# Shaping a minibinder against a universal stress protein

A proline sits at the entrance to a strand of the Auritidibacter universal stress protein, the target here. A 79-residue minibinder pairs one of its own strands with that strand and lays a helix over the proline and the neighboring surface. All structures and outcomes here are computed, so read every effect on binding as a prediction, not a measurement.

Target sequence: MTILVGYKPSAESRAALRTALQIAERSGENVVVLNAGPGGEHRTSSSMTEETRRELNSILAASSATTEFREYARGNTTMDEFKTVAAEIRPSMIVIGIRHRSGFGRLMMGSVGDQILQEMHEPVLAVKATQDQDLTSPDATPEITGDADPKQVES

Starting binder: MIVVELEMKAKGGTTVNFELFAKDKEELIKFSKTLLKDLKEIYEAYDATSVKIEDYEPEDEEDEKIVKKFKKALEELLK

This is the structural model for those sequences.
């Protein structure tokens, strides 16, 4: 069985990836990590850079799970690539990261997450990135809400 | 669409929330054993002590029955 992870260089995607790897290391499932977009002049913050690609490869190499990273920047939409990959690998579950927990009234960052929920037939597990930020210190362990925007005014 | 909120409490009081979405009921049923095992692996990896499963606005009685069965199966698996 294969888990498909939607990935962009973000804290929420790292949390989703970590969850999928923890599952796969125990279950023996394979993990396919997908970053996709049109590329070229339409590059966004969701695009991989040399640094973020190196970081991802390091995370995958440290896992005992069988993993594959797929990166596409070939003029297709992100959803076209998700549908193509899902049709090929037939995942039992798609895993994505979300920034906010909001039940039905979802605050998805970027339209791709909403499109995955609306257009994909596979079950989707959405994972919140409450503890995957580098700003989380070992001493600030399980009380994740303690640093939520108390010192920042950017709201 | 079936939308299930899962709340897991870890040792030390940390709470983590996941949302499971299933647009296609037949795909959910087809992969139900795998999904249940995967959720158990998360539960164990997180060192959780409890799980709470809530059905988010079931659309009809068939959806409600599917979620109830899934919830019962997960609870039994985590015993």
């Amino acid at each position: 069985m294969t888990i498909l992870v939607g990935y962009k260089p973000s804290a929420e995607s790292r949390a989703a990836l970590r969850t999928a790897l923890q599952i796969a290391e125990r279950s023996g499932e394979n993990v396919v990590v997908l970053n996709a977009g049109p590329g070229g002049e339409h590059r966004t913050s969701s695009s991989m850079t040399e640094e973020t690609r190196r970081e991802l490869n390091s995370i995958l190499a440290a896992s005992s799970a069988t993993t594959e990273f797929r990166e596409y920047a070939r003029g297709n939409t992100t959803m076209d690539e998700f549908k193509t990959v899902a049709a090929e690998i037939r995942p039992s579950m798609i895993v994505i990261g979300i920034r906010h927990r909001s039940g039905f009234g979802r605050l998805m960052m970027g339209s791709v997450g909403d499109q995955i929920l609306q257009e994909m037939h596979e079950p989707v597990l959405a994972v919140k990135a409450t503890q995957d930020q580098d700003l989380t210190s070992p001493d600030a362990t399980p009380e994740i809400t303690g640093d939520a925007d108390p010192k920042q005014v950017e709201s | 669409m079936i939308v299930v909120e899962l709340e897991m409490k870890a040792k030390g009081g940390t709470t983590v929330n996941f949302e499971l979405f299933a647009k296609d009921k037949e795909e959910l049923i087809k992969f139900s054993k795998t999904l249940l095992k995967d959720l158990k692996e998360i539960y164990e990896a997180y060192d959780a002590t409890s799980v709470k499963i809530e059905d988010y606005e079931p659309e009809d009685e068939e959806d409600e029955k599917i979620v109830k069965k899934f919830k019962k199966a997960l609870e039994e698996l985590l015993k």

Each mutant is made from the best design so far and compared with it.

## 1. P58A

What happens when P58, in a binder loop, becomes alanine?

Prediction: The mutant ranks far worse. P58 has no lasting contact with the target, yet with alanine the complex cannot be modeled reliably. Contacts do not explain this, although proline's rigid ring may help hold the loop in shape.

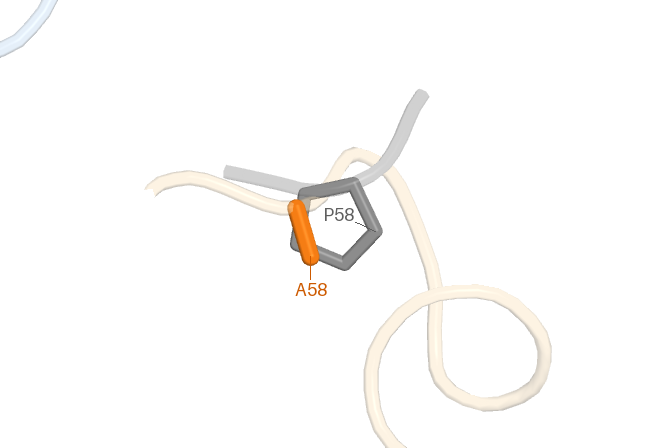
P58A, with no target residue near enough to draw; close-ups show the old side chain in gray, the new one in orange and target residues in blue. These views use one predicted model apiece and draw its polar contacts as dashes; the text follows the consensus of the predictions, so the two can differ.

## 2. E41D

How does the binder respond to a shorter acid at position 41 of its first helix?

Prediction: Predicted affinity decreases sharply. E41 rests against target I23 and R26, while the D41 mutant finds no dependable binding position. Aspartate keeps the charge but has less reach and is less favorable in helices, either of which might matter in this design.

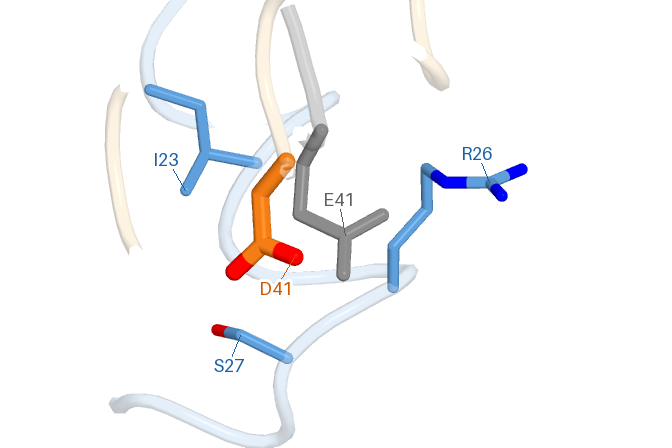
E41D beside target I23, R26 and S27.

## 3. E5Y

What does tyrosine do in place of E5, on the binder's first strand?

Prediction: The calculation strongly disfavors it. E5 makes no persistent target contact in the starting design, and the mutant's placement is uncertain. The change trades a charge for a bulky ring, but no lost contact accounts for the result.

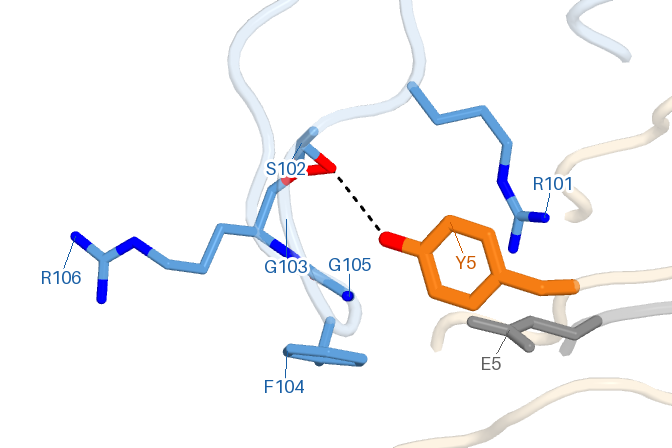
E5Y near target R101, F104 and R106.

## 4. D38M

Binder helix residue D38 lies near target E29, another acid. What follows if it becomes methionine?

Prediction: The mutant is expected to be a much weaker binder. D38 sits against target I23 and M93, and methionine would seem to suit them while removing the charge repulsion. Yet no credible complex emerges, so relieving an apparent mismatch does not guarantee a gain.

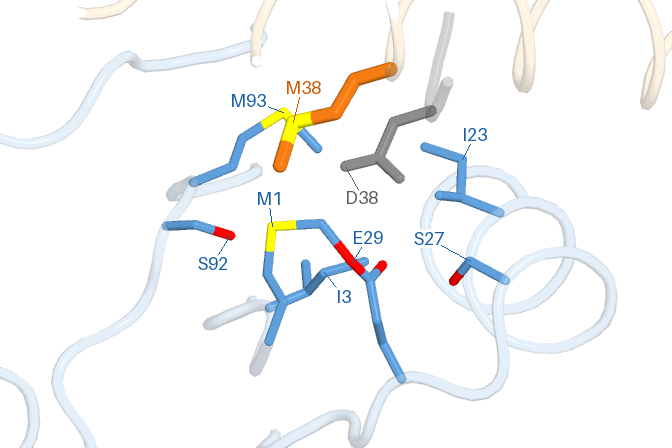
D38M among target I23, E29 and M93.

## 5. F21M

How does methionine compare with F21 on the binder's second strand?

Prediction: Predicted binding is far weaker. F21 leans on target R106 and L117, and its backbone hydrogen-bonds with target V124. The mutant cannot be placed with confidence. A flexible chain may be a poor substitute for a flat ring that covers this surface beside the paired strands.

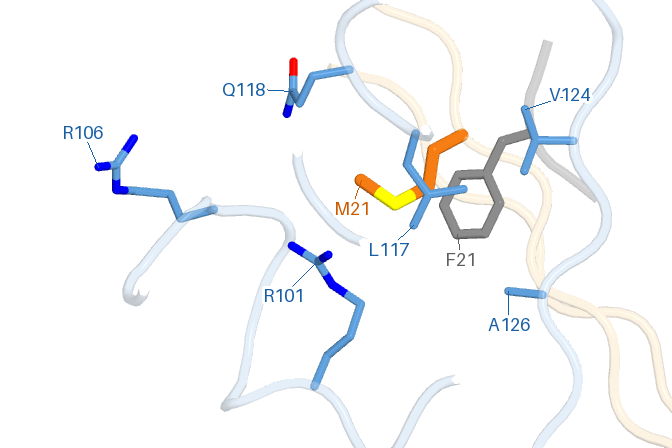
F21M with target R106, L117 and V124.

## 6. E41L

What is the effect of leucine at binder helix position 41?

Prediction: It ranks worse. Where E41 touches target I23 and R26, L41 touches R26 and S27, and binder Y56 loses contact with target G103. Leucine may be a poorer match for this polar spot, but charge cannot be the whole explanation, since aspartate fares worse still in the same design.

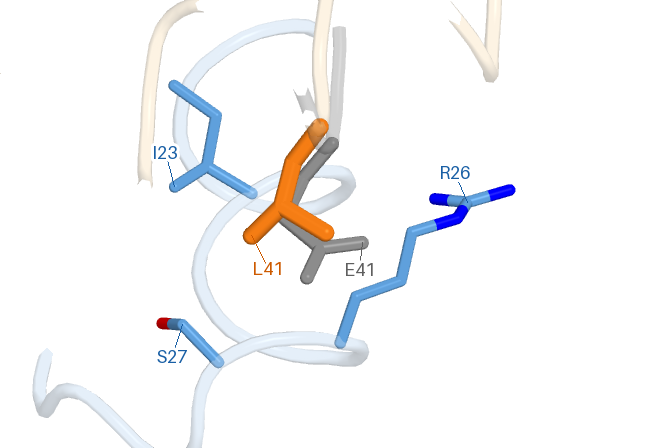
E41L next to target I23, R26 and S27.

## 7. L20F

What comes of enlarging L20, on the binder's second strand, to phenylalanine?

Prediction: Predicted affinity drops steeply. L20 only grazes target P123, V124 and L125, and with F20 the model settles on no trustworthy arrangement. The larger, stiffer side chain may crowd the binder's core or the junction between the strands.

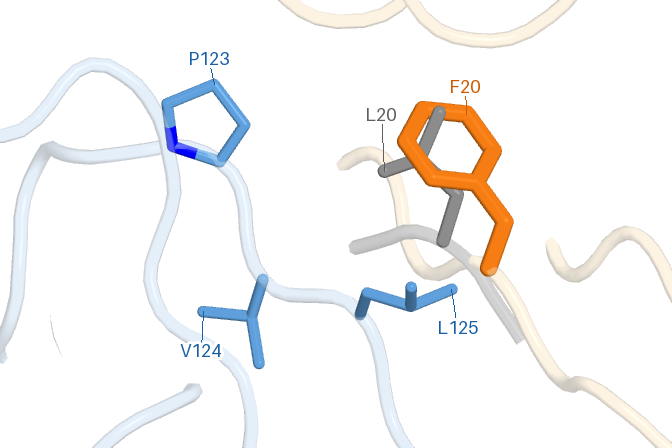
L20F alongside target P123, V124 and L125.

## 8. E5M

How does the binder's first strand take methionine at position 5?

Prediction: This mutant ranks much worse, with no reliable docking. As with tyrosine, there is no steady E5 contact whose loss would explain it. Both changes remove a negative charge, a possible common cause.

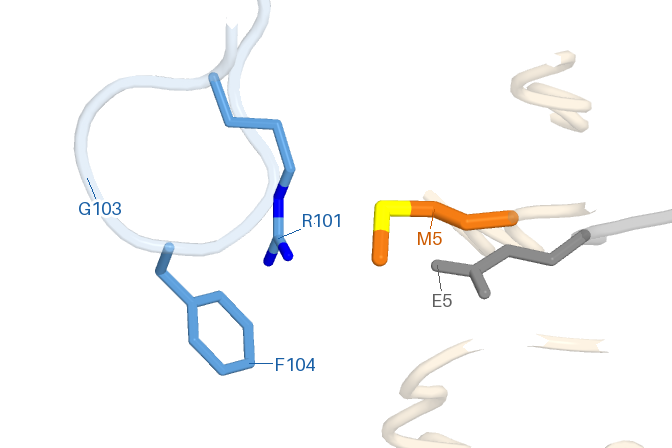
E5M near target R101, G103 and F104.

## 9. F31Y

What does adding a hydroxyl to F31, on the binder's first helix, do?

Prediction: The mutant is expected to be a stronger binder. F31 contacts target M1 and S92, whereas Y31 keeps S92 and lies against E122 and P123. Aromatic rings pack well on proline, and the hydroxyl may suit the polar surroundings.

Elsewhere, binder E19 gains a salt bridge with target R101 and binder Y46 a hydrogen bond to target Q22, while binder Y56 leaves target G103. F31Y is carried forward in the best design so far.

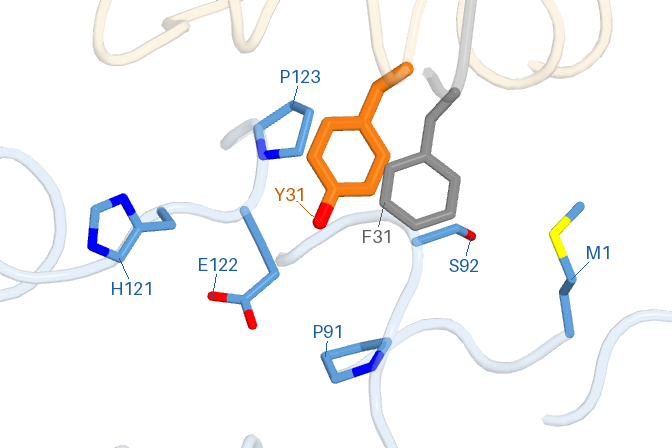
F31Y with target M1, S92, E122 and P123.

## 10. I42L

What happens when I42, farther along the same binder helix, becomes its isomer leucine?

Prediction: Predicted affinity increases. Both side chains rest on target T19 and I23, so the local contacts do not explain the gain. Leucine may fit the patch more comfortably, and it generally suits helices better.

On the binder's second strand, N17 gives up its packing and backbone pairing with target K128 and makes a backbone hydrogen bond to target Q131, which binder V16 and F18 now also touch. The best design so far becomes F31Y/I42L.

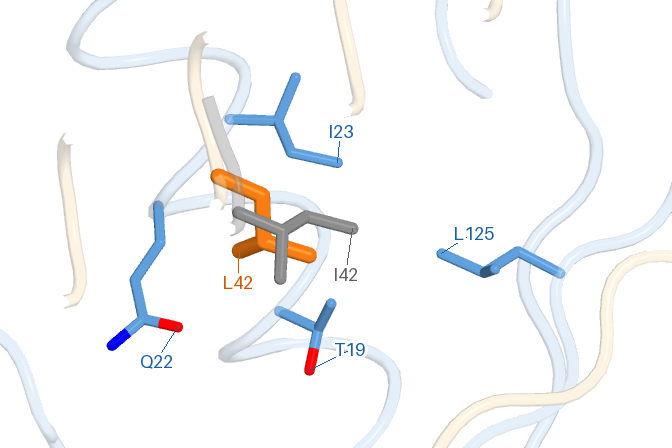
I42L against target T19, Q22, I23 and L125.

## 11. F21Y

What difference does a hydroxyl make on binder strand residue F21?

Prediction: The ranking is about the same. In this design F21 contacts target R106, M109, L117 and A126. Y21 keeps L117, A126 and the backbone bond with V124, but loses R106 and M109.

Binder N17 pairs with target K128 again, while binder T14 parts from target L135 and binder V16 and N17 from target Q131. Taken with F21M, this suggests that the aromatic ring is what matters. F21 stays.

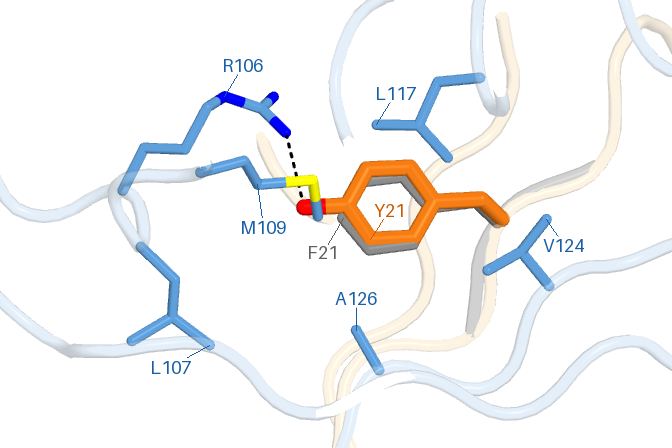
F21Y among target R106, M109, L117 and A126.

## 12. L20E

How does an acid fare in place of L20 on the binder's second strand?

Prediction: It is heavily disfavored by the calculation. L20 now packs against target L125, and the E20 mutant yields no convincing complex. Placing a charge in a nonpolar environment is probably costly. With phenylalanine also disfavored, the position seems sensitive to both shape and polarity.

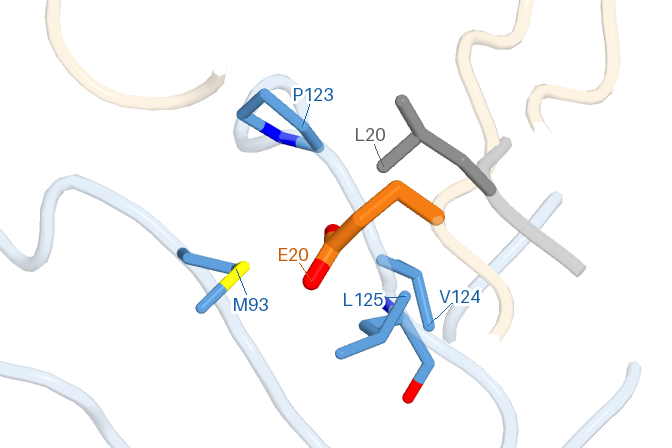
L20E, superimposed beside target M93, P123, V124 and L125.

## 13. N17D

What if N17, on the same binder strand, becomes aspartate?

Prediction: Predicted binding is essentially unchanged. N17 makes a backbone hydrogen bond to target Q131, whereas D17 merely brushes target R101, A126, V127 and K128. The new charge forms no salt bridge with either basic residue. Binder F21 loses target M109 and binder Y46 its bond to target Q22, apparently at little cost. N17 is retained.

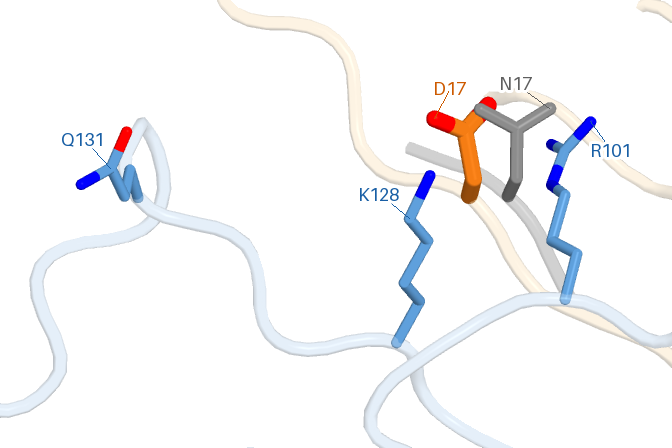
N17D near target R101, K128 and Q131.

## 14. E41D

What does shortening binder E41 do in the F31Y/I42L design?

Prediction: The mutant ranks about level with the best design so far. E41 now touches target R26 and S27 and forms a salt bridge with R26. D41 keeps touching both without the bridge, and binder E44 loses its own bridge to R26.

These bridges therefore seem dispensable. The same change ranks far worse in the starting design, perhaps because that interface has less margin. E41 is kept.

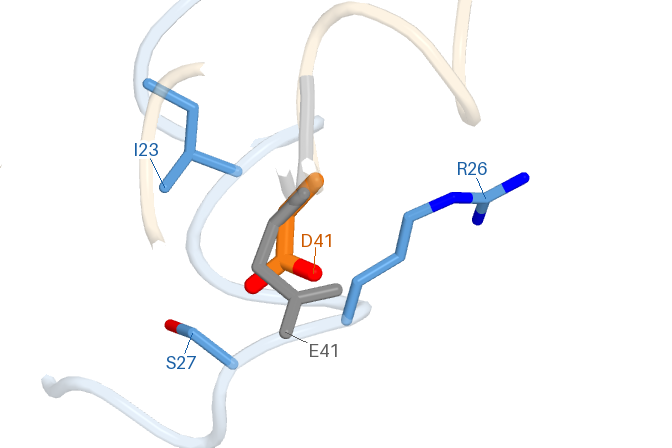
E41D beside target I23, R26 and S27.

## 15. E5I

What is the effect of isoleucine, a good strand former, at binder position 5?

Prediction: The mutant is expected to be a weaker binder. In this design E5 forms a salt bridge with target R101, while I5 has no stable target contact. Binder T14 loses target L135, and binder V16 and N17 lose target Q131. New contacts from binder D24 and E27 to target H121, and from binder Y31 to target M1, do not compensate.

Every uncharged replacement tried here is disfavored, suggesting that the acid matters, although the starting design shows no steady bridge.

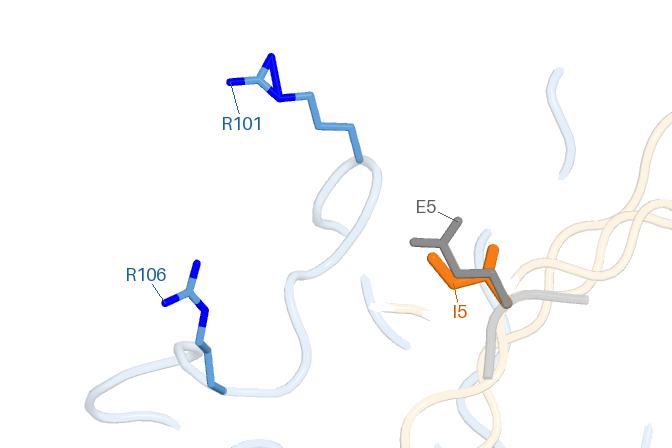
E5I near target R101 and R106.

## 16. Y31L

How does leucine compare with Y31 on the binder's first helix?

Prediction: Predicted affinity decreases greatly. Y31 spans target S92, E122 and P123, while the L31 mutant has no well-defined position on the target. Leucine is hydrophobic but lacks the broad, flat face that tyrosine and phenylalanine share, which may be what this site needs.

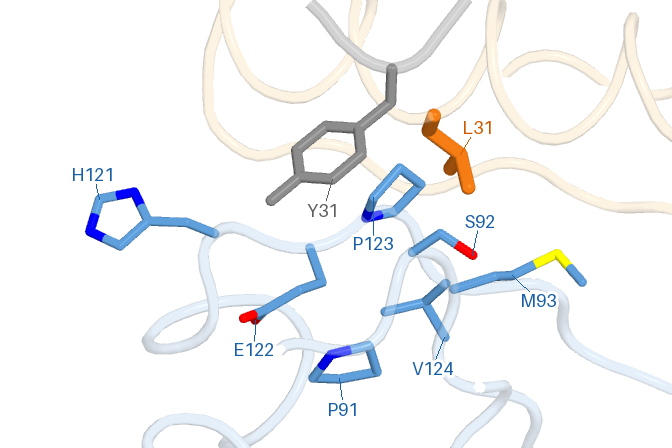
Y31L, superimposed beside target S92, E122 and P123.

## 17. Y31A

What results from trimming binder Y31 to alanine?

Prediction: The mutant ranks far worse. A31 keeps target P123 but loses S92 and E122, and the binder shifts on the target. Binder T15 and N17 make backbone bonds with target T130 and K128, respectively, and binder V16 meets target A129. The contacts of binder T14 with target L135, and of V16 and N17 with Q131, disappear. The ring at position 31 appears to help set the whole binder's placement.

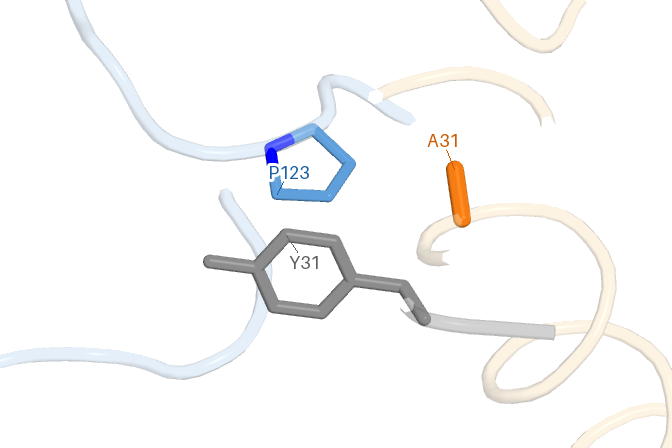
Y31A beside target P123, with the two binders superimposed.

## What this target wants from a binder

The best design overall is F31Y/I42L. Its predicted binding is far stronger than that of the starting design, and its interface is modeled with confidence.

Final binder: MIVVELEMKAKGGTTVNFELFAKDKEELIKYSKTLLKDLKELYEAYDATSVKIEDYEPEDEEDEKIVKKFKKALEELLK

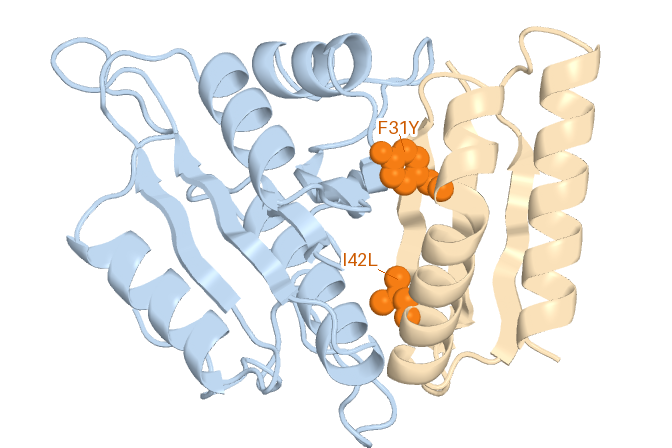
The final complex, with the target in pale blue, the binder in pale orange and the side chains that differ from the start as orange spheres.

The predictions favor a binder strand whose backbone pairs with target V124 and A126, through binder F21 and E19. Position 21 suits an aromatic ring, phenylalanine or tyrosine, against target L117. Position 20 suits leucine beside target L125. Binder F18 also covers target L125 and V127, though no mutant tests it.

On the binder helix, the calculation favors tyrosine at 31 against target S92, E122 and P123, and leucine at 42 against target T19 and I23. It also prefers keeping glutamate at binder position 5, near target R101, and an acid at 41, near target R26. In the improved design, aspartate is tolerated at 41 or 17.

The predictions argue against leucine or alanine at binder position 31, methionine at 21, phenylalanine or glutamate at 20, and hydrophobic replacements at 5 or 41. They also favor leaving binder D38 and P58 in place, even though one sits near a like charge and the other makes no lasting contact with the target.